The target is an SCP domain-containing protein from Dehalococcoides mccartyi, or possibly one domain of it. The site is a mostly helical surface with exposed aromatic and basic side chains, bordered by strands and the N-terminal loop.

Target sequence: MLNSYAIHRLINKRRKQIYAPKLHWSFKLYRLAKENSRIMAKTGGMHPSSKSEYSECVCTGPLDMSSRDVFNLWVHNPGNWEIMRNPYLVQAAVSVSRNKKGVYITWICRARADSRLFF

Starting design, a 64-residue minibinder: MRKLTRSEIVELTYYRIRREVPGVPEDTALDLLAELDEYLERNGTDRDPEELVREYVAAARRRA

Modelled complex:
Amino acid sequence: MLNSYAIHRLINKRRKQIYAPKLHWSFKLYRLAKENSRIMAKTGGMHPSSKSEYSECVCTGPLDMSSRDVFNLWVHNPGNWEIMRNPYLVQAAVSVSRNKKGVYITWICRARADSRLFF
Amino acid sequence: MRKLTRSEIVELTYYRIRREVPGVPEDTALDLLAELDEYLERNGTDRDPEELVREYVAAARRRA
């Protein structure tokens, strides 16, 4: 129901529909996402982190939240959608953490190093 | 006696699928990881990780 790989697949399906390149899964990015989700679950807060080489979307919700619920919340938020549709992204990963009160989800993505070179 | 965590089993399985079934599409491999992750969530991590890896590598071969 709520699964990191299912969320990644939903994102790639949407990117295909808008002719954006597929994102390759990265376990390096997964570990970063996992750390952020664990922090959110421990603090009860939602802190989107702005690191120079990565973009991220974050979400919290009830324990029965589905992968599609997470995807829909992100797609319908203009700030998150702008990141998700970026044609220069090459890799991503998603991590889910839980506590007694809810789920805490982080999607981290990375653009190619030469994204500024040619259009 | 150190057990692998759920995420370690899933990551190990991914790399084994990619190594042993290099022609399988990444999306197919990730669908198998979703199934494995769901299995481990429901059943815990007490099964032998190598047995699980072999099962999912075999599934990847069938889907390749």
């Amino acid at each position: 129901m709520l699964n990191s790989y299912a969320i990644h697949r939903l994102i790639n399906k949407r990117r295909k529909q808008i002719y954006a390149p597929k994102l390759h899964w990265s376990f390096k990015l997964y570990r970063l996402a996992k750390e952020n989700s664990r922090i959110m679950a421990k603090t009860g807060g939602m802190h989107p982190s702005s690191k120079s080489e990565y973009s991220e979307c974050v979400c919290t919700g009830p324990l029965d939240m589905s992968s599609r619920d997470v995807f829909n919340l992100w797609v319908h938020n203009p700030g998150n959608w702008e990141i998700m549709r970026n044609p220069y992204l090459v890799q991503a990963a998603v991590s889910v953490s839980r506590n007694k009160k809810g789920v805490y989800i982080t999607w981290i993505c990375r653009a190619r190093a030469d994204s500024r070179l040619f259009f | 006696m150190r057990k692998l965590t759920r995420s370690e089993i899933v990551e190990l399985t991914y790399y084994r699928i990619r190594r042993e079934v290099p022609g399988v599409p990444e999306d197919t491999a990730l669908d198998l990881l979703a199934e494995l992750d769901e299995y481990l969530e429901r059943n815990g991590t007490d099964r032998d990780p190598e047995e699980l890896v072999r099962e999912y590598v075999a599934a990847a071969r069938r889907r390749a």

All the structures here were computed, and every change in binding is a prediction, not a measurement.

The binder began with two helices on the site. From helix 1, V10 lay against target Y5, while E11 and Y14 rested on target F27. From helix 2, L30, L33, A34 and D37 surrounded target Y5. Each step applied swaps, all in the binder, to the best design so far, the incumbent.

Step 1, L30Y with L33M, ranked far lower than the start. The leucines had covered target Y5, W25 and F27. Reshaping both may have upset that hydrophobic fit, but the variant could not be placed reliably.

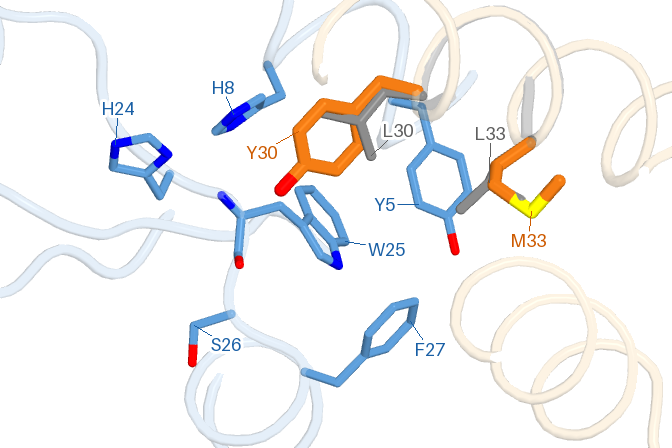
L30Y and L33M overlaid on the earlier pose near target Y5, W25 and F27, with old side chains gray, new ones orange and target residues blue. In every panel, a dashed line is a polar contact in that particular model; the text follows the consensus of the predictions, so the two can differ.

Step 2 combined D31Y, A34L and E41W and came out behind in the prediction. Its placement was uncertain. Tyrosine could not keep D31's salt bridge to target R9, and leucine may have crowded target Y5. E41 had only grazed target R98.

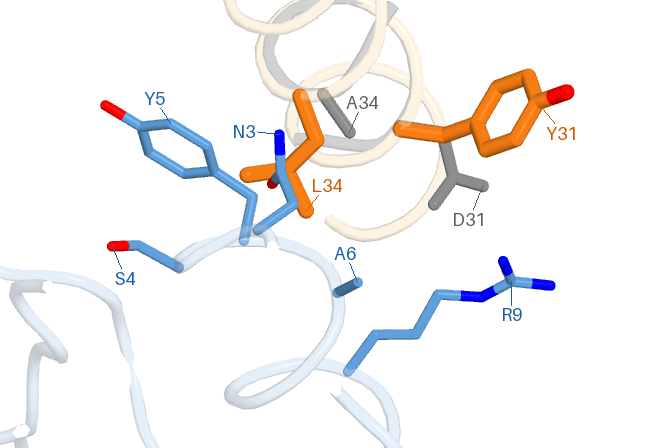
A34L and D31Y overlaid on the earlier pose near target N3, Y5 and R9.

In step 3, E11D and L33Y were predicted to destabilize the complex greatly. E11 had reached across target F27 to pair with target R31, and aspartate is one carbon shorter. Tyrosine also added bulk beside target Y5. With no dependable pose, either remained a suspect.

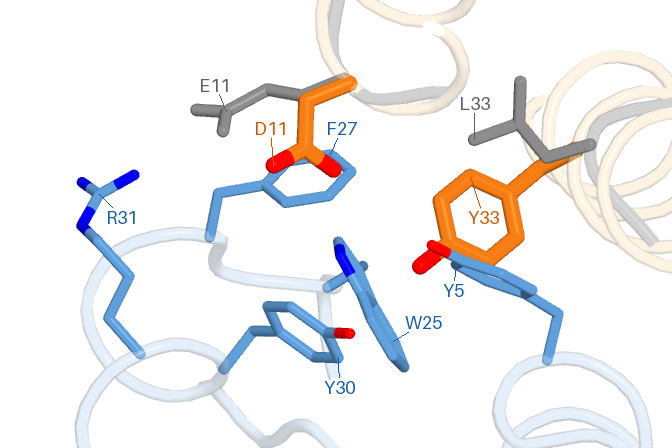
L33Y and E11D overlaid on the earlier pose near target Y5, F27 and R31.

Step 4 tried E11G, A34L and D37Q, and predicted affinity decreased. The binding geometry was unresolved, but glycine removed the side chain serving target F27 and R31, and it tends to weaken helices. The other swaps altered residues touching target Y5.

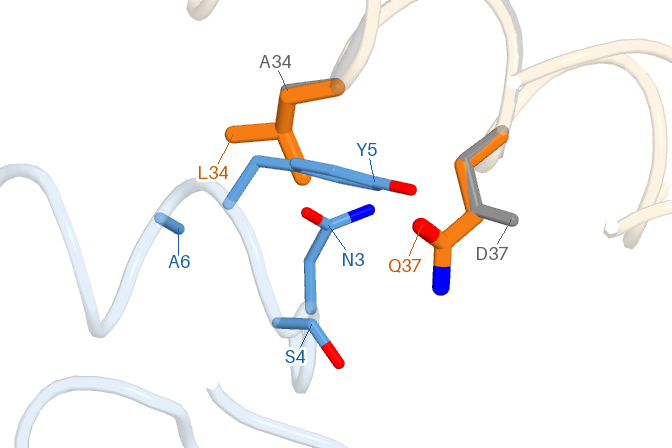
A34L and D37Q overlaid on the earlier pose near target N3 and Y5.

Step 5 paired E11D with D37Q and ranked much lower, again without a trustworthy pose. D37 had hydrogen-bonded to target N3, and the longer, neutral glutamine may have fitted poorly there, on top of the lost reach at position 11.

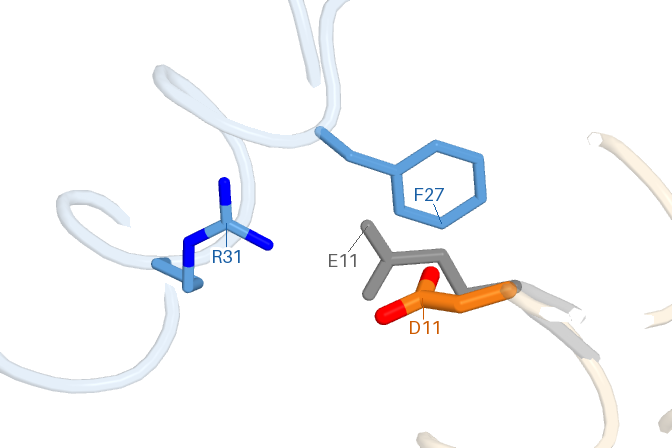
E11D overlaid on the earlier pose near target F27 and R31.

With V10Q, L33M and E35I in step 6, predicted affinity increased greatly. Valine had merely touched target Y5, whereas Q10 hydrogen-bonded to it and also reached target F27. M33, on helix 2, stayed against target Y5 but gave up F27, and position 35 had no steady contact before or after. Elsewhere, binder A34's backbone gained a hydrogen bond to target N3. Glutamine's length and polar tip plausibly suited these aromatics, though no swap was isolated. All three entered the incumbent.

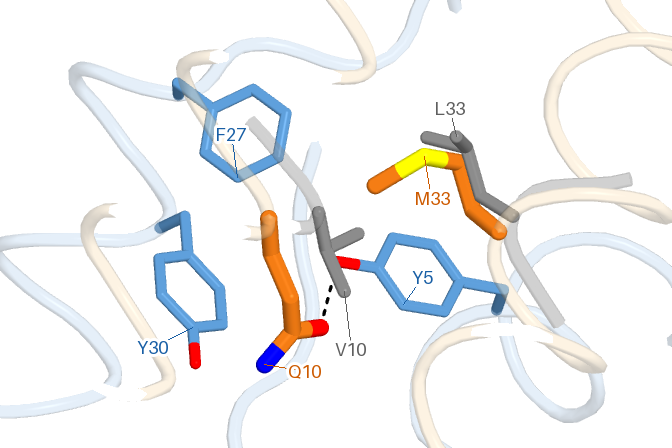
V10Q and L33M beside target Y5, F27 and Y30.

Step 7, D27E, A34K and D37Q, came out far behind in the prediction, with no reliable placement. D27 had formed a salt bridge with target K22, while A34 and D37 had bonded to target N3. Lengthening all three may have spoiled those close fits.

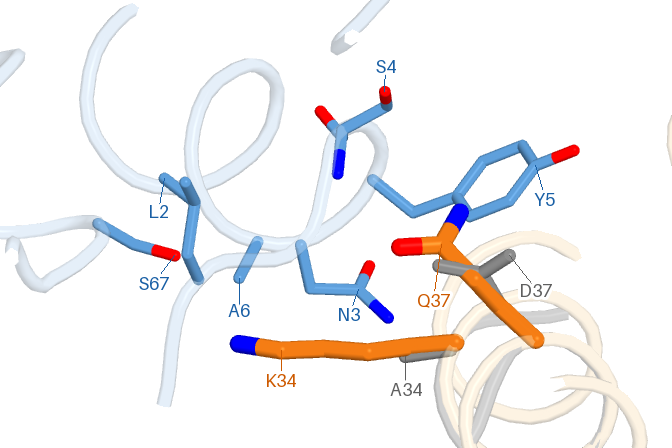
D37Q and A34K overlaid on the earlier pose near target N3 and Y5.

Step 8 made S7E and the reversal M33L, and ranked lower. E7 replaced serine's hydrogen bond to target K34 with a salt bridge, and leucine regained target F27. However, binder A34 lost its bond to target N3, and D37 left target Y5. Those losses may have outweighed an exposed ion pair.

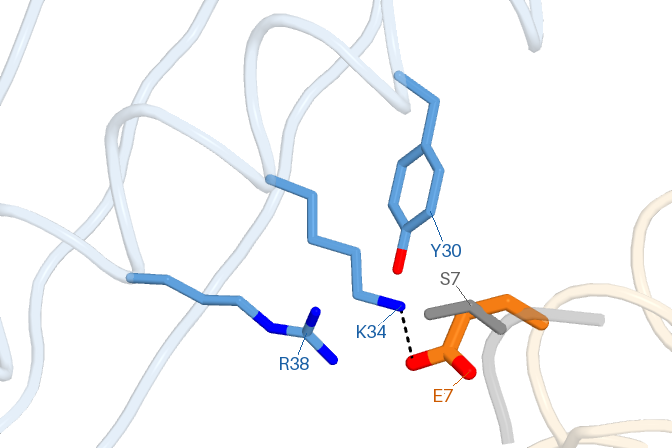
S7E beside target Y30, K34 and R38.

In step 9, L30Y and E38I were predicted to stabilize the complex. Leucine had touched target Y5 and W25. The new tyrosine lay against target H8, R9 and W25 and hydrogen-bonded to W25's backbone, a sensible use of a ring with a polar tip. I38 kept glutamate's contact with target M1, with a more hydrophobic side chain. Both were carried forward. L30Y and M33 had fared badly together in step 1, so their value apparently depended on the surrounding swaps.

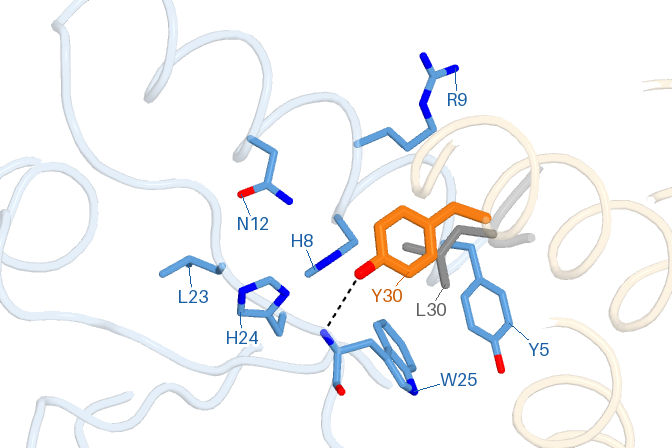
L30Y beside target H8, R9 and W25.

Step 10 brought Q10Y, D27K and M33K, and predicted affinity decreased sharply. No pose was credible. K27 would put a positive charge where aspartate had paired with target R9 and K22, while the other swaps added bulk and charge beside target Y5.

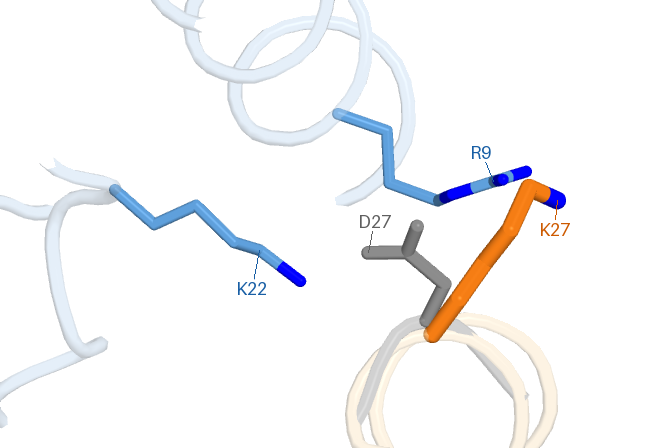
D27K overlaid on the earlier pose near target R9 and K22.

Step 11, Y30F with E41Q, ranked far lower. Phenylalanine kept the ring contacts but lost the hydrogen bond to target W25's backbone, and Q41 lost the salt bridge E41 had by then formed with target R98. Binder E26 and D27 also let go of target H24 and K22. Ring contacts alone apparently could not cover these polar losses.

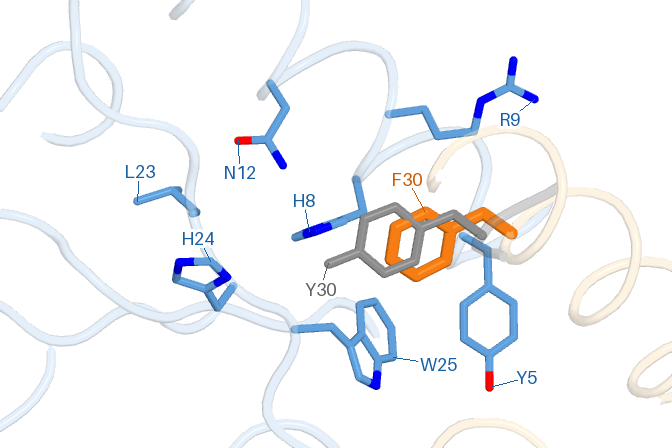
Y30F beside target H8, R9 and W25.

E11D and D31Y, in step 12, were predicted to destabilize the complex severely. The pose was uncertain, but the swaps threatened the salt bridge to target R31 and removed the acid that position 31 offered target R9.

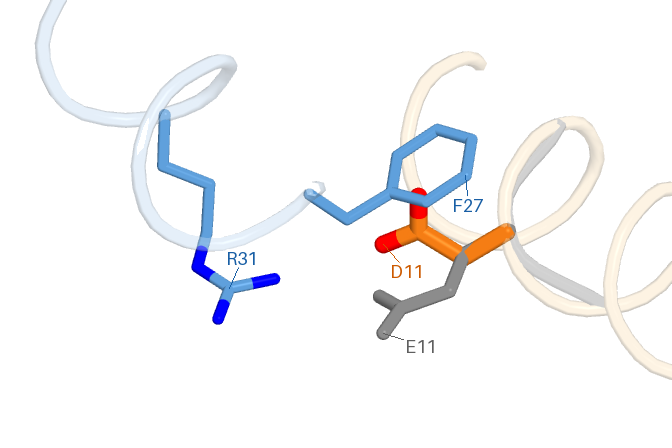
E11D overlaid on the earlier pose near target F27 and R31.

Step 13, G23A in a loop and Y56R in helix 3, came out ahead in the prediction. Neither position steadily touched the target before or after, so direct contacts did not explain it. Binder Q10 gained a hydrogen bond to target Y30, D27's backbone gained one to target R9, and I38 reached target N3, perhaps through a small shift in the fold. Both swaps joined the incumbent.

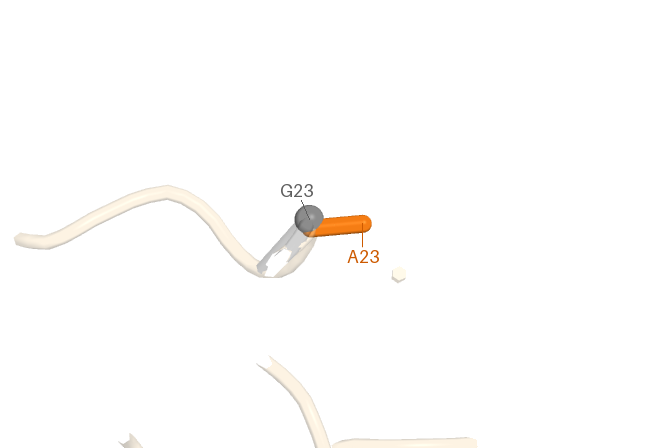
G23A, with no target residue close enough to be drawn.

Step 14 combined S7D, Q10I and D31E and ranked about level. I10 kept the contacts with target Y5 and F27 but lost glutamine's hydrogen bonds. D7 bonded to target Y30 and paired with target K34. E31 retained the bridge to target R9, while binder D27 lost R9 and K22. Gains and losses seemingly cancelled, and the incumbent stayed.

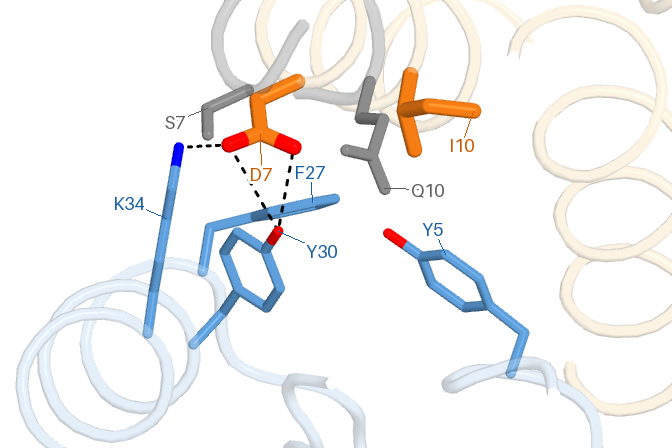
Q10I and S7D beside target Y5, F27, Y30 and K34.

With A34L, E41D and R42Y in step 15, predicted affinity decreased steeply, and placement was unreliable. Leucine may have been too large beside target N3 and Y5, and aspartate too short for target R98. R42 had only brushed target M1.

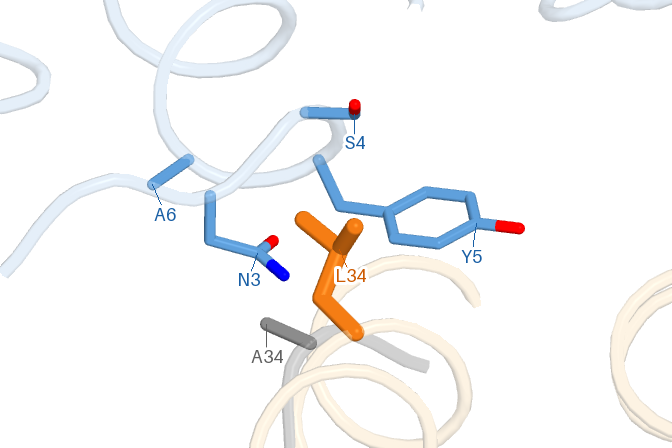
A34L overlaid on the earlier pose near target N3 and Y5.

Step 16, S7P and Q10L, came out far behind in the prediction. Proline touched target Y30 and K34 without serine's hydrogen bond, and L10 made only glancing contact with the aromatics glutamine had engaged. Since isoleucine had been tolerated in step 14, lost polarity at position 10 seemed an incomplete explanation. Side-chain shape or proline's effect on helix 1 may have mattered.

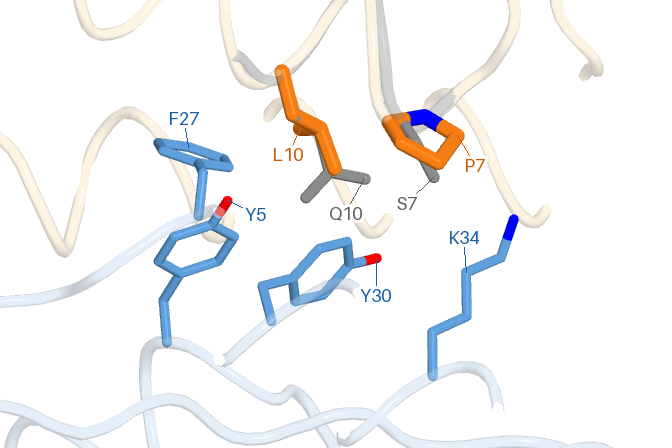
Q10L and S7P beside target Y5, F27, Y30 and K34.

Step 17 made Y15F and Y30F and ranked much lower, with no dependable pose. Binder Y15 had no steady target contact, making the lost hydroxyl at position 30 the likelier cause, though an effect on the fold remained possible.

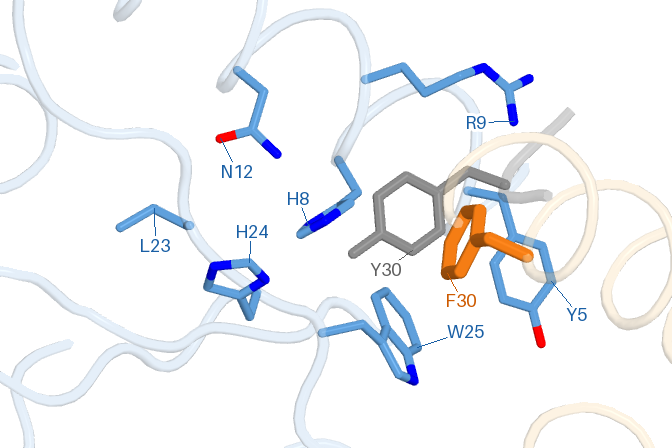
Y30F overlaid on the earlier pose near target H8, R9 and W25.

The best design was the one from step 13, carrying V10Q, G23A, L30Y, L33M, E35I, E38I and Y56R. It ranked far higher than the start, with a confidently predicted interface.

Final sequence: MRKLTRSEIQELTYYRIRREVPAVPEDTAYDLMAILDIYLERNGTDRDPEELVRERVAAARRRA

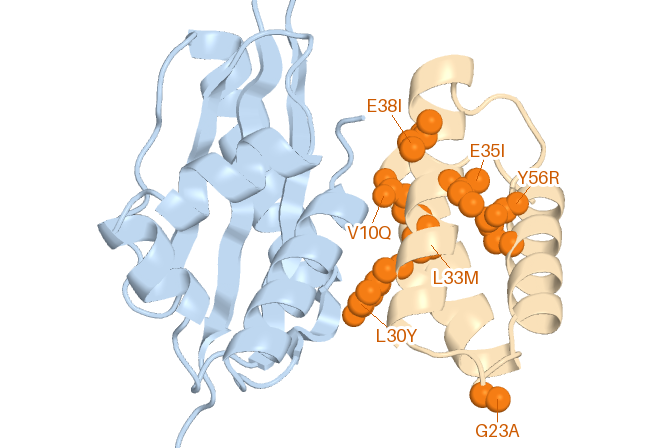
The final complex, with the target pale blue, the binder pale orange and side chains that differ from the start as orange spheres.

Because swaps always came in groups, each preference is an inference. The predictions favored a close fit around target Y5 and F27, with glutamine at binder position 10 (isoleucine was tolerated alongside other swaps), methionine at 33, a small residue at 34 and aspartate at 37. In that setting, they favored tyrosine at binder position 30, its ring against target H8, R9 and W25 and its hydroxyl available to the backbone, and isoleucine at 38 beside target M1.

Around that core, the predictions favored acids that could reach the target's basic residues: binder E11 for R31, D27 for K22 and R9, aspartate or glutamate at 31 for R9, and E41 for R98. Serine or aspartate at binder position 7 served target K34. The binder swaps to avoid, all seen only in lower-ranked variants, were shortening E11, enlarging A34, putting glutamine at 37, neutralizing or reversing those acids, and removing the hydroxyl at 30.